Engineer: A tryptophan on a loop stands out in this site on a polyketide cyclase from Microbacteriaceae, with two more on helices. Our partner for it is a 66-residue minibinder.

The target: MQFVRRRVVKTPPETVFAVLAEGWLFPSWVVGASRMRGVEGDWPAVDSRIHHSFGVWPFVVDDTTSVTEWDPPRRAVFTPRGWPLGEARVVIDVEPHRRGCLVRMEERAVKGPGTLLPDVVMSALVQVRNGEALRRLGWLAEGGAAD

The starting binder: SIYIALSRFLLEEMKEFLPPKQVKSMERLVNRFDERGASEERLEMLLDYFTQVFPSEYEEKLKEAQ

Co-folded model of the target and the binder:
């Protein structure tokens, strides 16, 4: 139903959110995203959008990701709407931790063919992808990518 | 490092086909990881990102140029 990954990141929560707020860094941590096509609205304001390529070459489609909730430095919610899996909901929660912060990523399919996949298949694919996304997000924050 | 050199090479080969703001973001990222002495694992991640972007944009732009 929903898939959760966690990672301790050795920065304050605000540093993680600075990376999330930089829309042009989106493809550096979102596994599968590649070419940016544009930013609509005032990213990361609610209802702002990133237009980007998504997929594994040569199977790449145009996708749009919007912000549906932005509550720094605690919580952000993103809604990618890419073909063929359709719309998903990605929740990033950040809380203080003695070594920096704890970043929790939760994802589930909301609309489209992805809602029809068995939970076991989705768990295997999503857990691997989101584990890598959290590694990248943490390394970007610790590496000062948004400073 | 070889990861930094390869990342810069890939960016140079594809930068005319990417939005300028994405190129600037990628340049800044390479420079920041280089300046801070990022570990080999982190530099490999950087190279993976650039490699993922490279084939689709480079090949599509070459097709458009024909």
């Amino acid at each position: 139903m929903q898939f959760v990954r966690r990672r301790v990141v050795k920065t304050p929560p605000e540093t993680v959110f600075a990376v999330l707020a930089e829309g042009w860094l989106f493809p550096s941590w979102v596994v599968g995203a590649s070419r940016m096509r544009g930013v609509e609205g005032d990213w990361p304001a609610v209802d702002s959008r990133i237009h980007h390529s998504f997929g594994v070459w040569p199977f790449v489609v145009d996708d749009t990701t919007s912000v549906t909730e932005w509550d720094p430095p605690r919580r952000a919610v993103f809604t990618p709407r890419g073909w063929p899996l359709g719309e998903a909901r990605v929740v990033i929660d950040v809380e203080p931790h003695r070594r920096g912060c704890l970043v929790r990523m939760e994802e589930r399919a909301v609309k489209g063919p992805g809602t029809l996949l068995p939970d076991v298949v989705m768990s295997a694919l999503v857990q691997v992808r989101n584990g890598e996304a959290l590694r990248r997000l943490g390394w970007l924050a610790e590496g000062g990518a948004a400073d | 490092s070889i990861y930094i050199a390869l990342s810069r090479f890939l960016l140079e080969e594809m930068k005319e086909f990417l939005p300028p703001k994405q190129v600037k973001s990628m340049e800044r990222l390479v420079n920041r990881f280089d300046e801070r002495g990022a570990s080999e694992e982190r530099l490999e991640m950087l190279l993976d990102y650039f490699t993922q972007v490279f084939p689709s944009e480079y090949e599509e732009k070459l097709k458009e140029a024909q």

Analyst: Every structure and binding effect here is a computed prediction rather than a measurement. Substitutions are in the binder, and the residues they touch are the target's. Each mutant is built on and compared with the current lead, initially the starting binder.

Engineer: What about Arg32Pro, Asp48Thr and Glu57Lys? Arg32 hydrogen-bonds to the target's Gly144 backbone, Asp48 grazes Arg136, and Glu57 forms a salt bridge with Arg35.

Analyst: Predicted affinity falls sharply, with no reliable binding mode. Proline may disrupt the binder's second helix, and lysine may repel target Arg35.

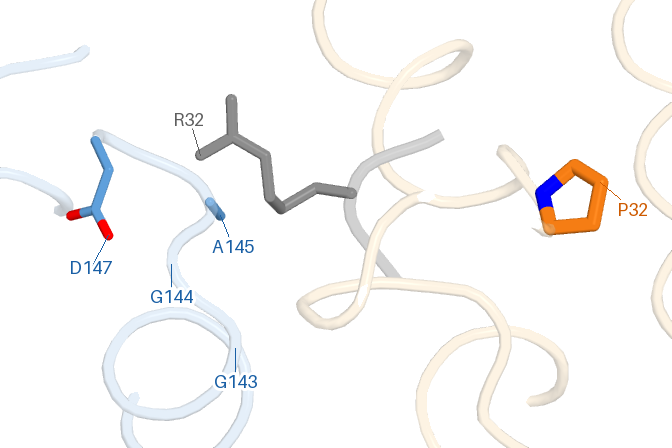
Arg32Pro overlaid on the earlier pose near target Gly144, with the old side chain gray, the new orange and target residues blue. Only one of the repeated predictions is pictured each time, with dashes for its possible hydrogen bonds; the text counts only contacts that most of the models share.

Engineer: And Lys21Ile, Gln22Phe and Asp48Gln? Lys21 and Gln22 rest on target Trp24, Gln22 also bonds to the Ser34 and Met36 backbone, and Asp48 grazes Arg136.

Analyst: This mutant ranks far lower and cannot be placed confidently. Phenylalanine cannot make glutamine's side-chain hydrogen bonds, a plausible contributor.

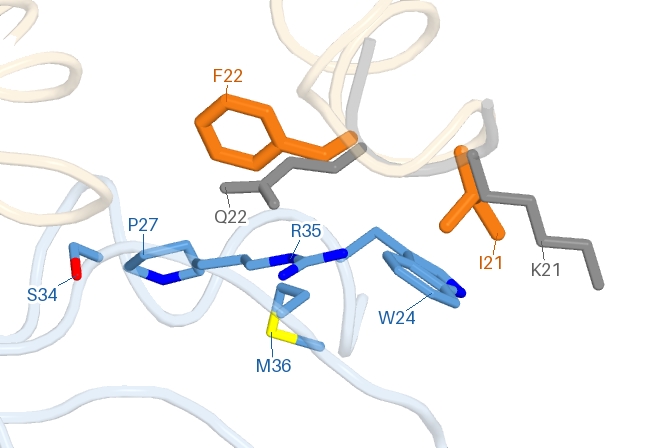
Gln22Phe and Lys21Ile overlaid near target Trp24, Ser34 and Met36.

Engineer: Glu59Gln alone? Glu59 lies against target Trp57.

Analyst: Predicted affinity is essentially unchanged, so the lead stays. Glutamine keeps the contact, suggesting that it needs no charge.

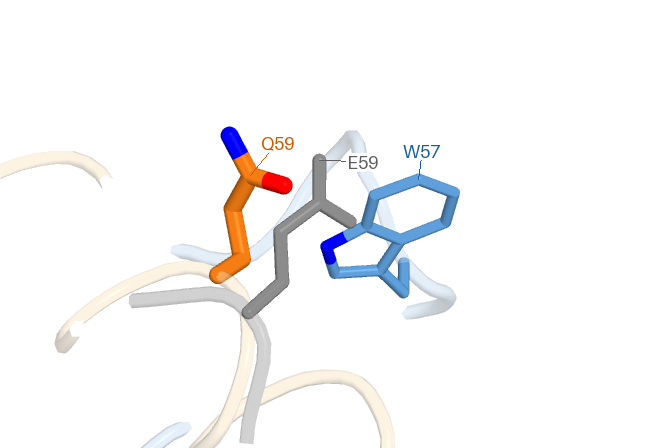
Glu59Gln beside target Trp57.

Engineer: Leu29Phe, Gln52Thr and Ser56His? Leu29 touches target Leu140, Gln52 bonds to the Gly32 and Ala33 backbone, and Ser56 meets Trp57.

Analyst: Predicted affinity is much lower, and the placement is uncertain. Threonine may be too short to reach that backbone, and the rings may fit poorly.

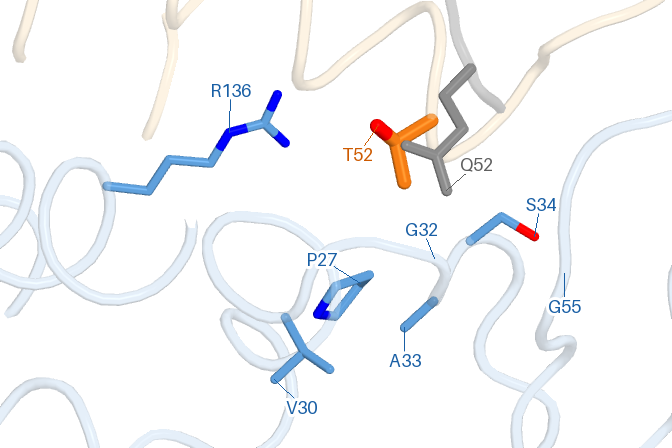
Gln52Thr overlaid near target Gly32 and Ala33.

Engineer: How do Phe33Asp, Arg36Lys and Pro55Tyr fare? Phe33 covers target Leu140 and Gly143, Arg36 engages Gly143 and Asp147, and Pro55 touches Trp57.

Analyst: They rank far lower, with no dependable complex. Aspartate probably suits the nonpolar Leu140 patch poorly, though its effect is not isolated.

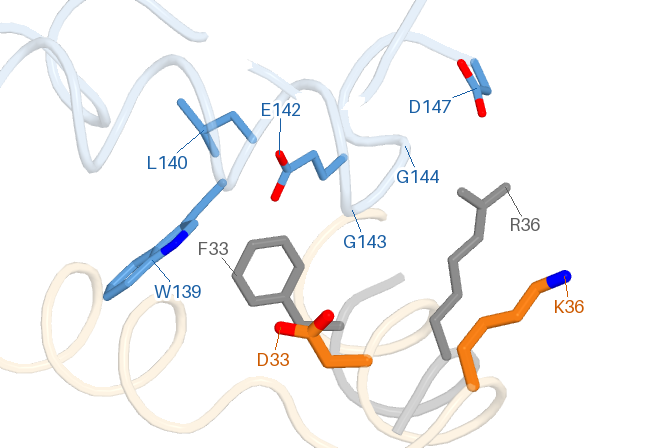
Arg36Lys and Phe33Asp overlaid near target Leu140, Gly143 and Asp147.

Engineer: Arg32Gln, Met45Asp and Pro55Phe? Arg32 bonds to target Gly144, Met45 lies across Arg136 and Trp139, and Pro55 meets Trp57.

Analyst: Predicted affinity decreases steeply, leaving the contacts unresolved. A short, charged aspartate likely cannot replace methionine's packing against tryptophan.

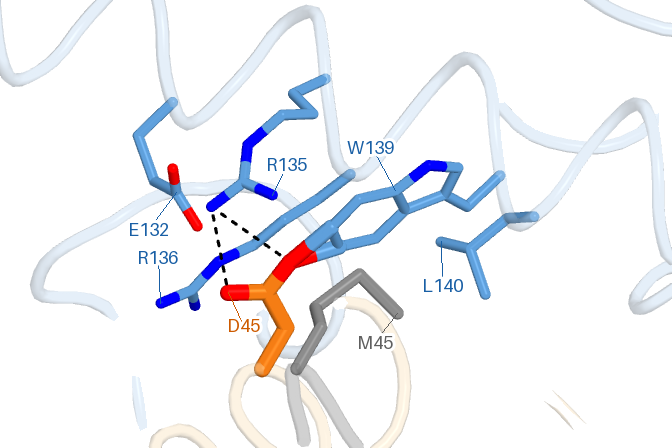
Met45Asp near target Arg136 and Trp139.

Engineer: Leu18Glu, Leu29Met and Phe33Gln? Leu18 brushes target Arg35, while Leu29 and Phe33 share Leu140.

Analyst: The mutant ranks much lower and finds no convincing fit. Losing the ring at binder position 33 may again leave the nonpolar patch poorly covered.

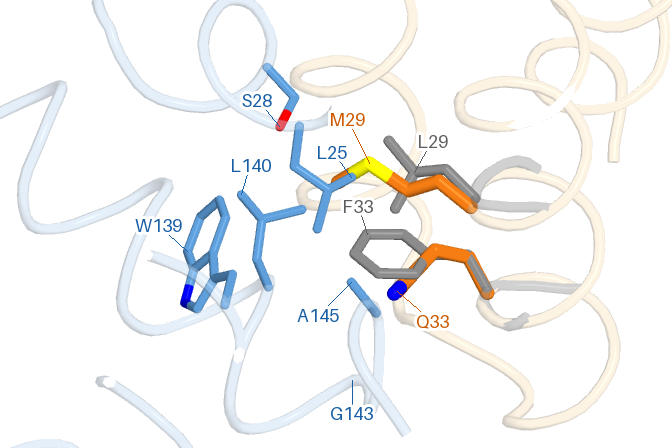
Leu29Met and Phe33Gln overlaid near target Leu140 and Gly143.

Engineer: And Arg32Lys, Arg42Lys and Glu59Gln? Arg32 bonds to target Gly144, Arg42 touches Trp139 and pairs with Glu142, and Glu59 meets Trp57.

Analyst: Predicted affinity rises, making this the current lead. Lys32 touches Gly144 without the hydrogen bond, Lys42 keeps its contacts and adds packing against Glu142 and Gly143, and Gln59 only brushes Trp57. Since Glu59Gln alone is neutral, one or both lysines probably help, perhaps by offering the same charge on a slimmer side chain.

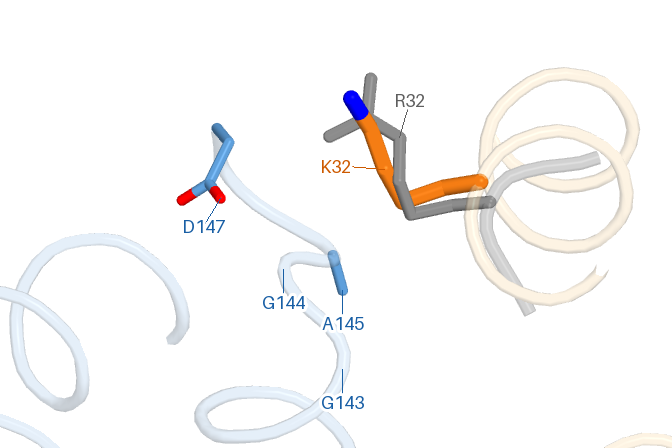
Arg32Lys beside target Gly144 and Asp147.

Engineer: Leu29Val, Lys32Glu and Tyr49Arg? Leu29 touches target Leu140 and Ala145, Lys32 meets Gly144, and Tyr49 covers Pro27 and Ser28.

Analyst: Predicted affinity falls a long way, with no trustworthy arrangement. Arginine may lose the ring's fit against proline, and glutamate may repel target Asp147.

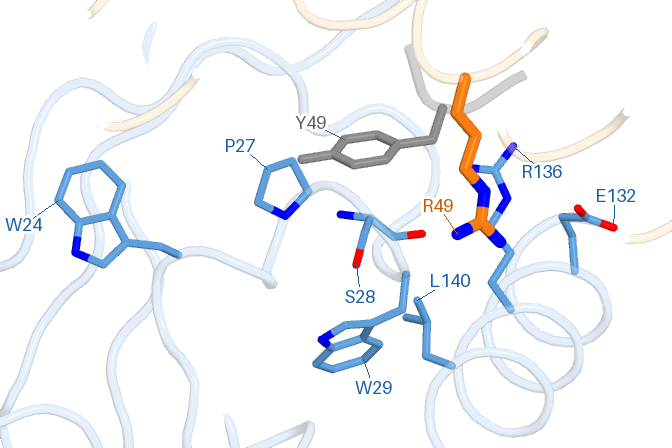
Tyr49Arg overlaid near target Pro27 and Ser28.

Engineer: What of Ser25Pro, Arg28Lys and Asp48Ala? Ser25 bonds to the target's Trp24 backbone, while Arg28 skims Asp147 and Asp48 skims Arg136.

Analyst: That mutant ranks lower. Pro25 touches target Leu25 instead, binder Gln22 loses Trp24, and binder Leu29 loses Leu140. Proline is the likeliest cause, since it cannot donate a hydrogen bond and strains helices.

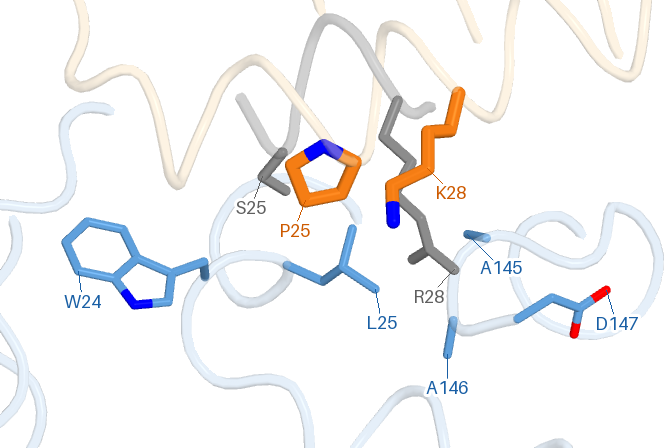
Ser25Pro and Arg28Lys near target Trp24, Leu25 and Asp147.

Engineer: Leu18Glu, Glu41Val and Gln52Asp? Leu18 rests on target Arg35 and Glu41 on Trp139, while Gln52 bonds to Ala33 and Arg136.

Analyst: Predicted affinity is far lower, and no clear binding mode emerges. Aspartate lacks glutamine's reach and hydrogen-bond donor, which may matter, but any of the three could contribute.

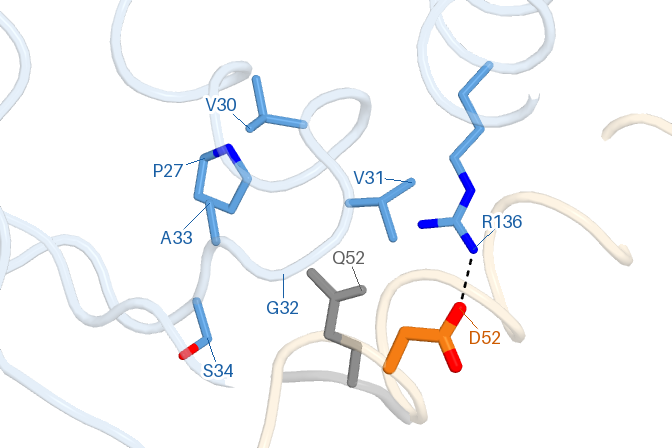
Gln52Asp near target Ala33 and Arg136.

Engineer: Met45Phe by itself? Met45 contacts target Arg136, Trp139 and Leu140.

Analyst: Predicted affinity decreases. Phenylalanine touches the same residues, but the binder shifts, and its Pro19 and Lys21 leave target Trp24. In these surroundings, the rigid ring seems to fit only at the expense of distant contacts.

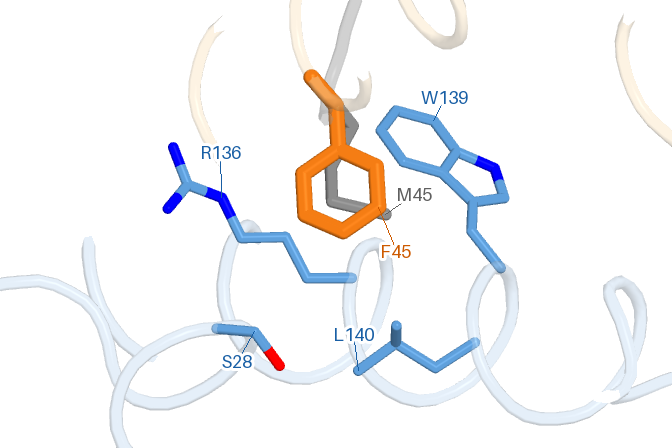
Met45Phe beside target Arg136, Trp139 and Leu140.

Engineer: Pro19His, Pro55Leu and Ser56Val? Pro19 touches target Trp24, Pro55 now has no lasting contact, and Ser56 bonds to Trp57.

Analyst: Predicted affinity increases, and all three join the lead. His19 keeps Trp24, Leu55 lies against Trp57 and bonds to it through the binder backbone, and Val56 reaches Val60. Nonpolar side chains plausibly suit this hydrophobic stretch, and removing Pro55 may steady the binder's third helix.

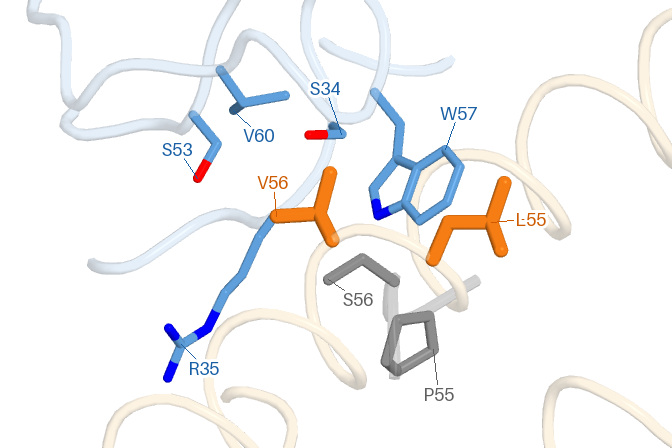
Ser56Val and Pro55Leu beside target Trp57 and Val60.

Engineer: Met45Tyr, Tyr49Asp and Val56Ile? Met45 meets target Arg136 and Trp139, Tyr49 covers Pro27 and Ser28, and Val56 touches Val60.

Analyst: This mutant ranks far lower. Tyr45 adds a bond to the target's Ser28 backbone and Ile56 adds Trp57, but Asp49 scarcely reaches Pro27 and Ser28. Lost aromatic packing there is a likely cause, though bulk at binder position 45 may contribute.

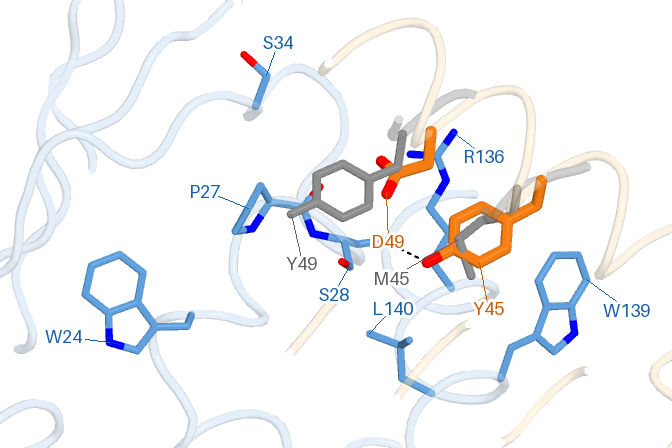
Met45Tyr and Tyr49Asp near target Pro27, Ser28 and Trp139.

Engineer: And Leu29Phe alone? Leu29 sits against target Leu140.

Analyst: Predicted affinity is lower. The ring keeps Leu140 and adds Leu25 and Ser28, but binder Arg36 loses its bond to the target's Gly143 backbone. The extra bulk may disturb the neighbouring fit.

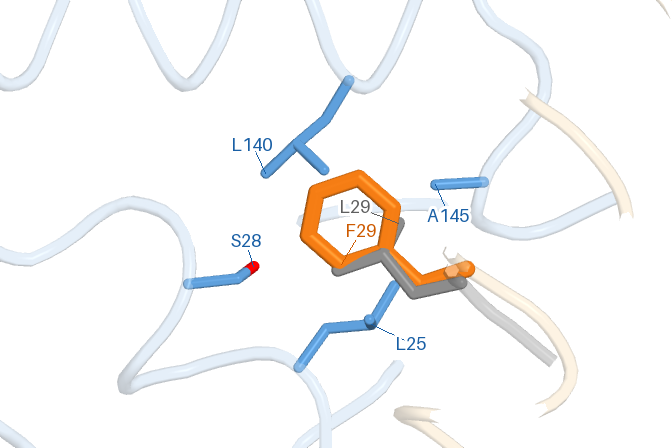
Leu29Phe among target Leu25, Ser28 and Leu140.

Engineer: Leu6Arg? Leu6, in the binder's first helix, has no persistent target contact.

Analyst: It ranks higher and becomes the current lead. Arg6 has no persistent contact either, so the interface does not explain the gain.

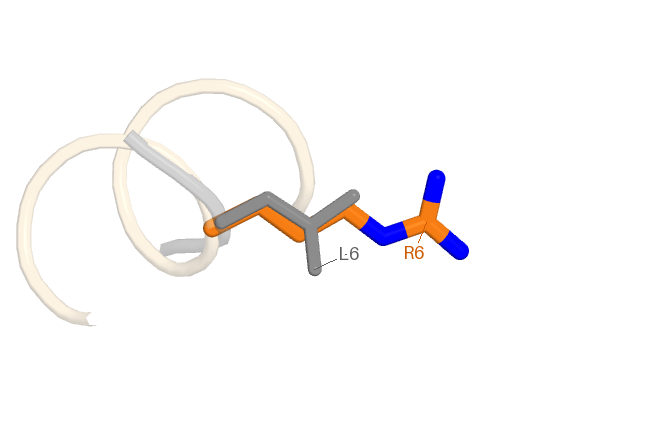
Leu6Arg, with no target residue close enough to draw.

Engineer: What about Arg28Lys, Ala38Met and Glu57Val? Arg28 and Ala38 lack steady partners, while Glu57 pairs with target Arg35.

Analyst: Predicted affinity is higher, and all three carry forward. Lys28 bonds to the target's Asp147 backbone, Met38 reaches from a loop to Gly143, and Val57 rests against Arg35. Together, these contacts may outweigh the lost salt bridge.

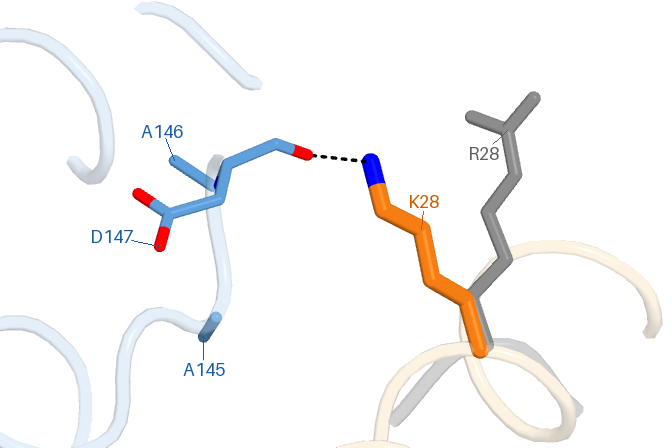
Arg28Lys beside target Ala145, Ala146 and Asp147.

Engineer: Met45Phe, Leu46Val and Asp48Gly? Met45 touches target Arg136 and Trp139, Leu46 has no regular target contact, and Asp48 now pairs with Arg136.

Analyst: Predicted affinity rises, giving a new lead. Phe45 spans target Ser28, Arg136, Trp139 and Leu140, and binder Phe33 gains Trp139 and Gly143. Val46 and Gly48 make no lasting contact. Since Met45Phe alone ranks lower on an earlier lead, smaller neighbours may make room for the ring, although the intervening substitutions could also matter.

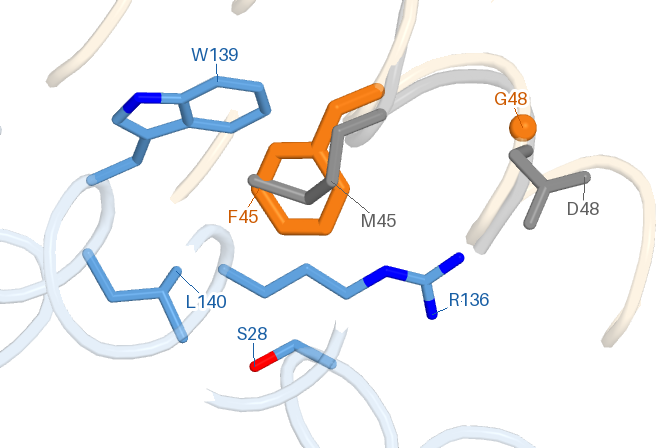
Met45Phe and Asp48Gly near target Ser28, Arg136, Trp139 and Leu140.

Engineer: Leu62Ala? Leu62, in the third helix, has no steady target partner.

Analyst: It ranks about the same and is not kept. Ala62 also lacks a partner, so this position probably contributes little to the interface.

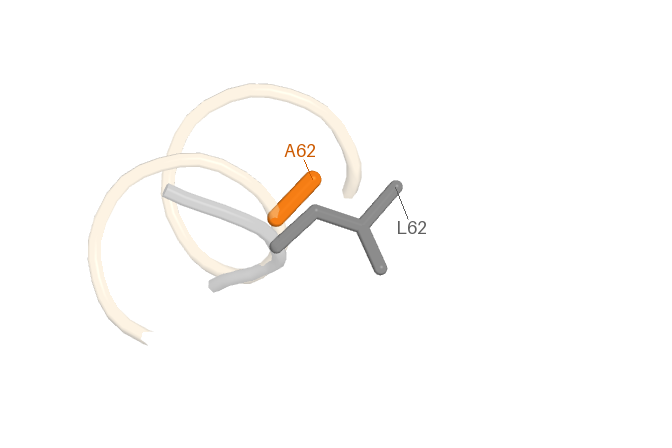
Leu62Ala, with no target residue near enough to show.

Engineer: Which design is best overall, and what does this target want?

Analyst: The lead that adds Met45Phe, Leu46Val and Asp48Gly is best, with predicted affinity far higher than the start's.

Its sequence: SIYIARSRFLLEEMKEFLHPKQVKSMEKLVNKFDERGMSEEKLEFVLGYFTQVFLVVYQEKLKEAQ

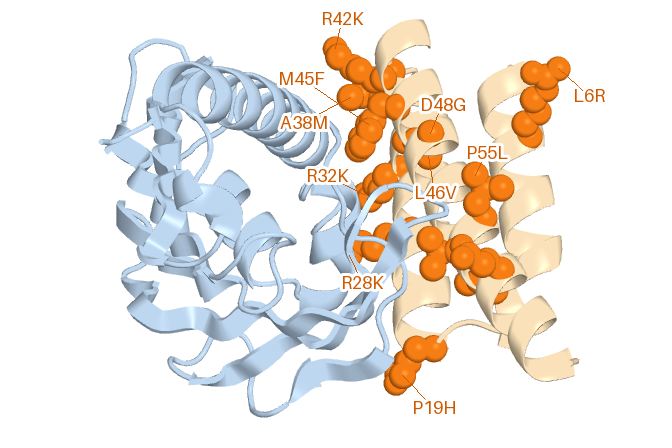
The final complex, with the target pale blue, the binder pale orange and side chains that differ from the start as orange spheres.

Analyst: The predictions favor nonpolar cover over target Trp139 and Leu140, from binder Leu29, Phe33 and position 45, where phenylalanine is favored only in the design with smaller neighbours. Binder Tyr49 supplies a ring against target Pro27, and binder Leu55 and Val56 cover target Trp57 and Val60.

Around target Trp24, they favor keeping binder Gln22 and Ser25, whose polar side chains can bond to exposed backbone, as binder Gln52 does at target Gly55. Positive side chains at binder positions 28, 32, 36 and 42 suit the target stretch carrying Glu142 and Asp147.

They disfavor proline in the binder's second helix, phenylalanine at 29, polar replacements for Phe33, charge at 45 or 49, and shorter side chains at 52. Most of those warnings come from combined substitutions, so the share belonging to each remains an inference.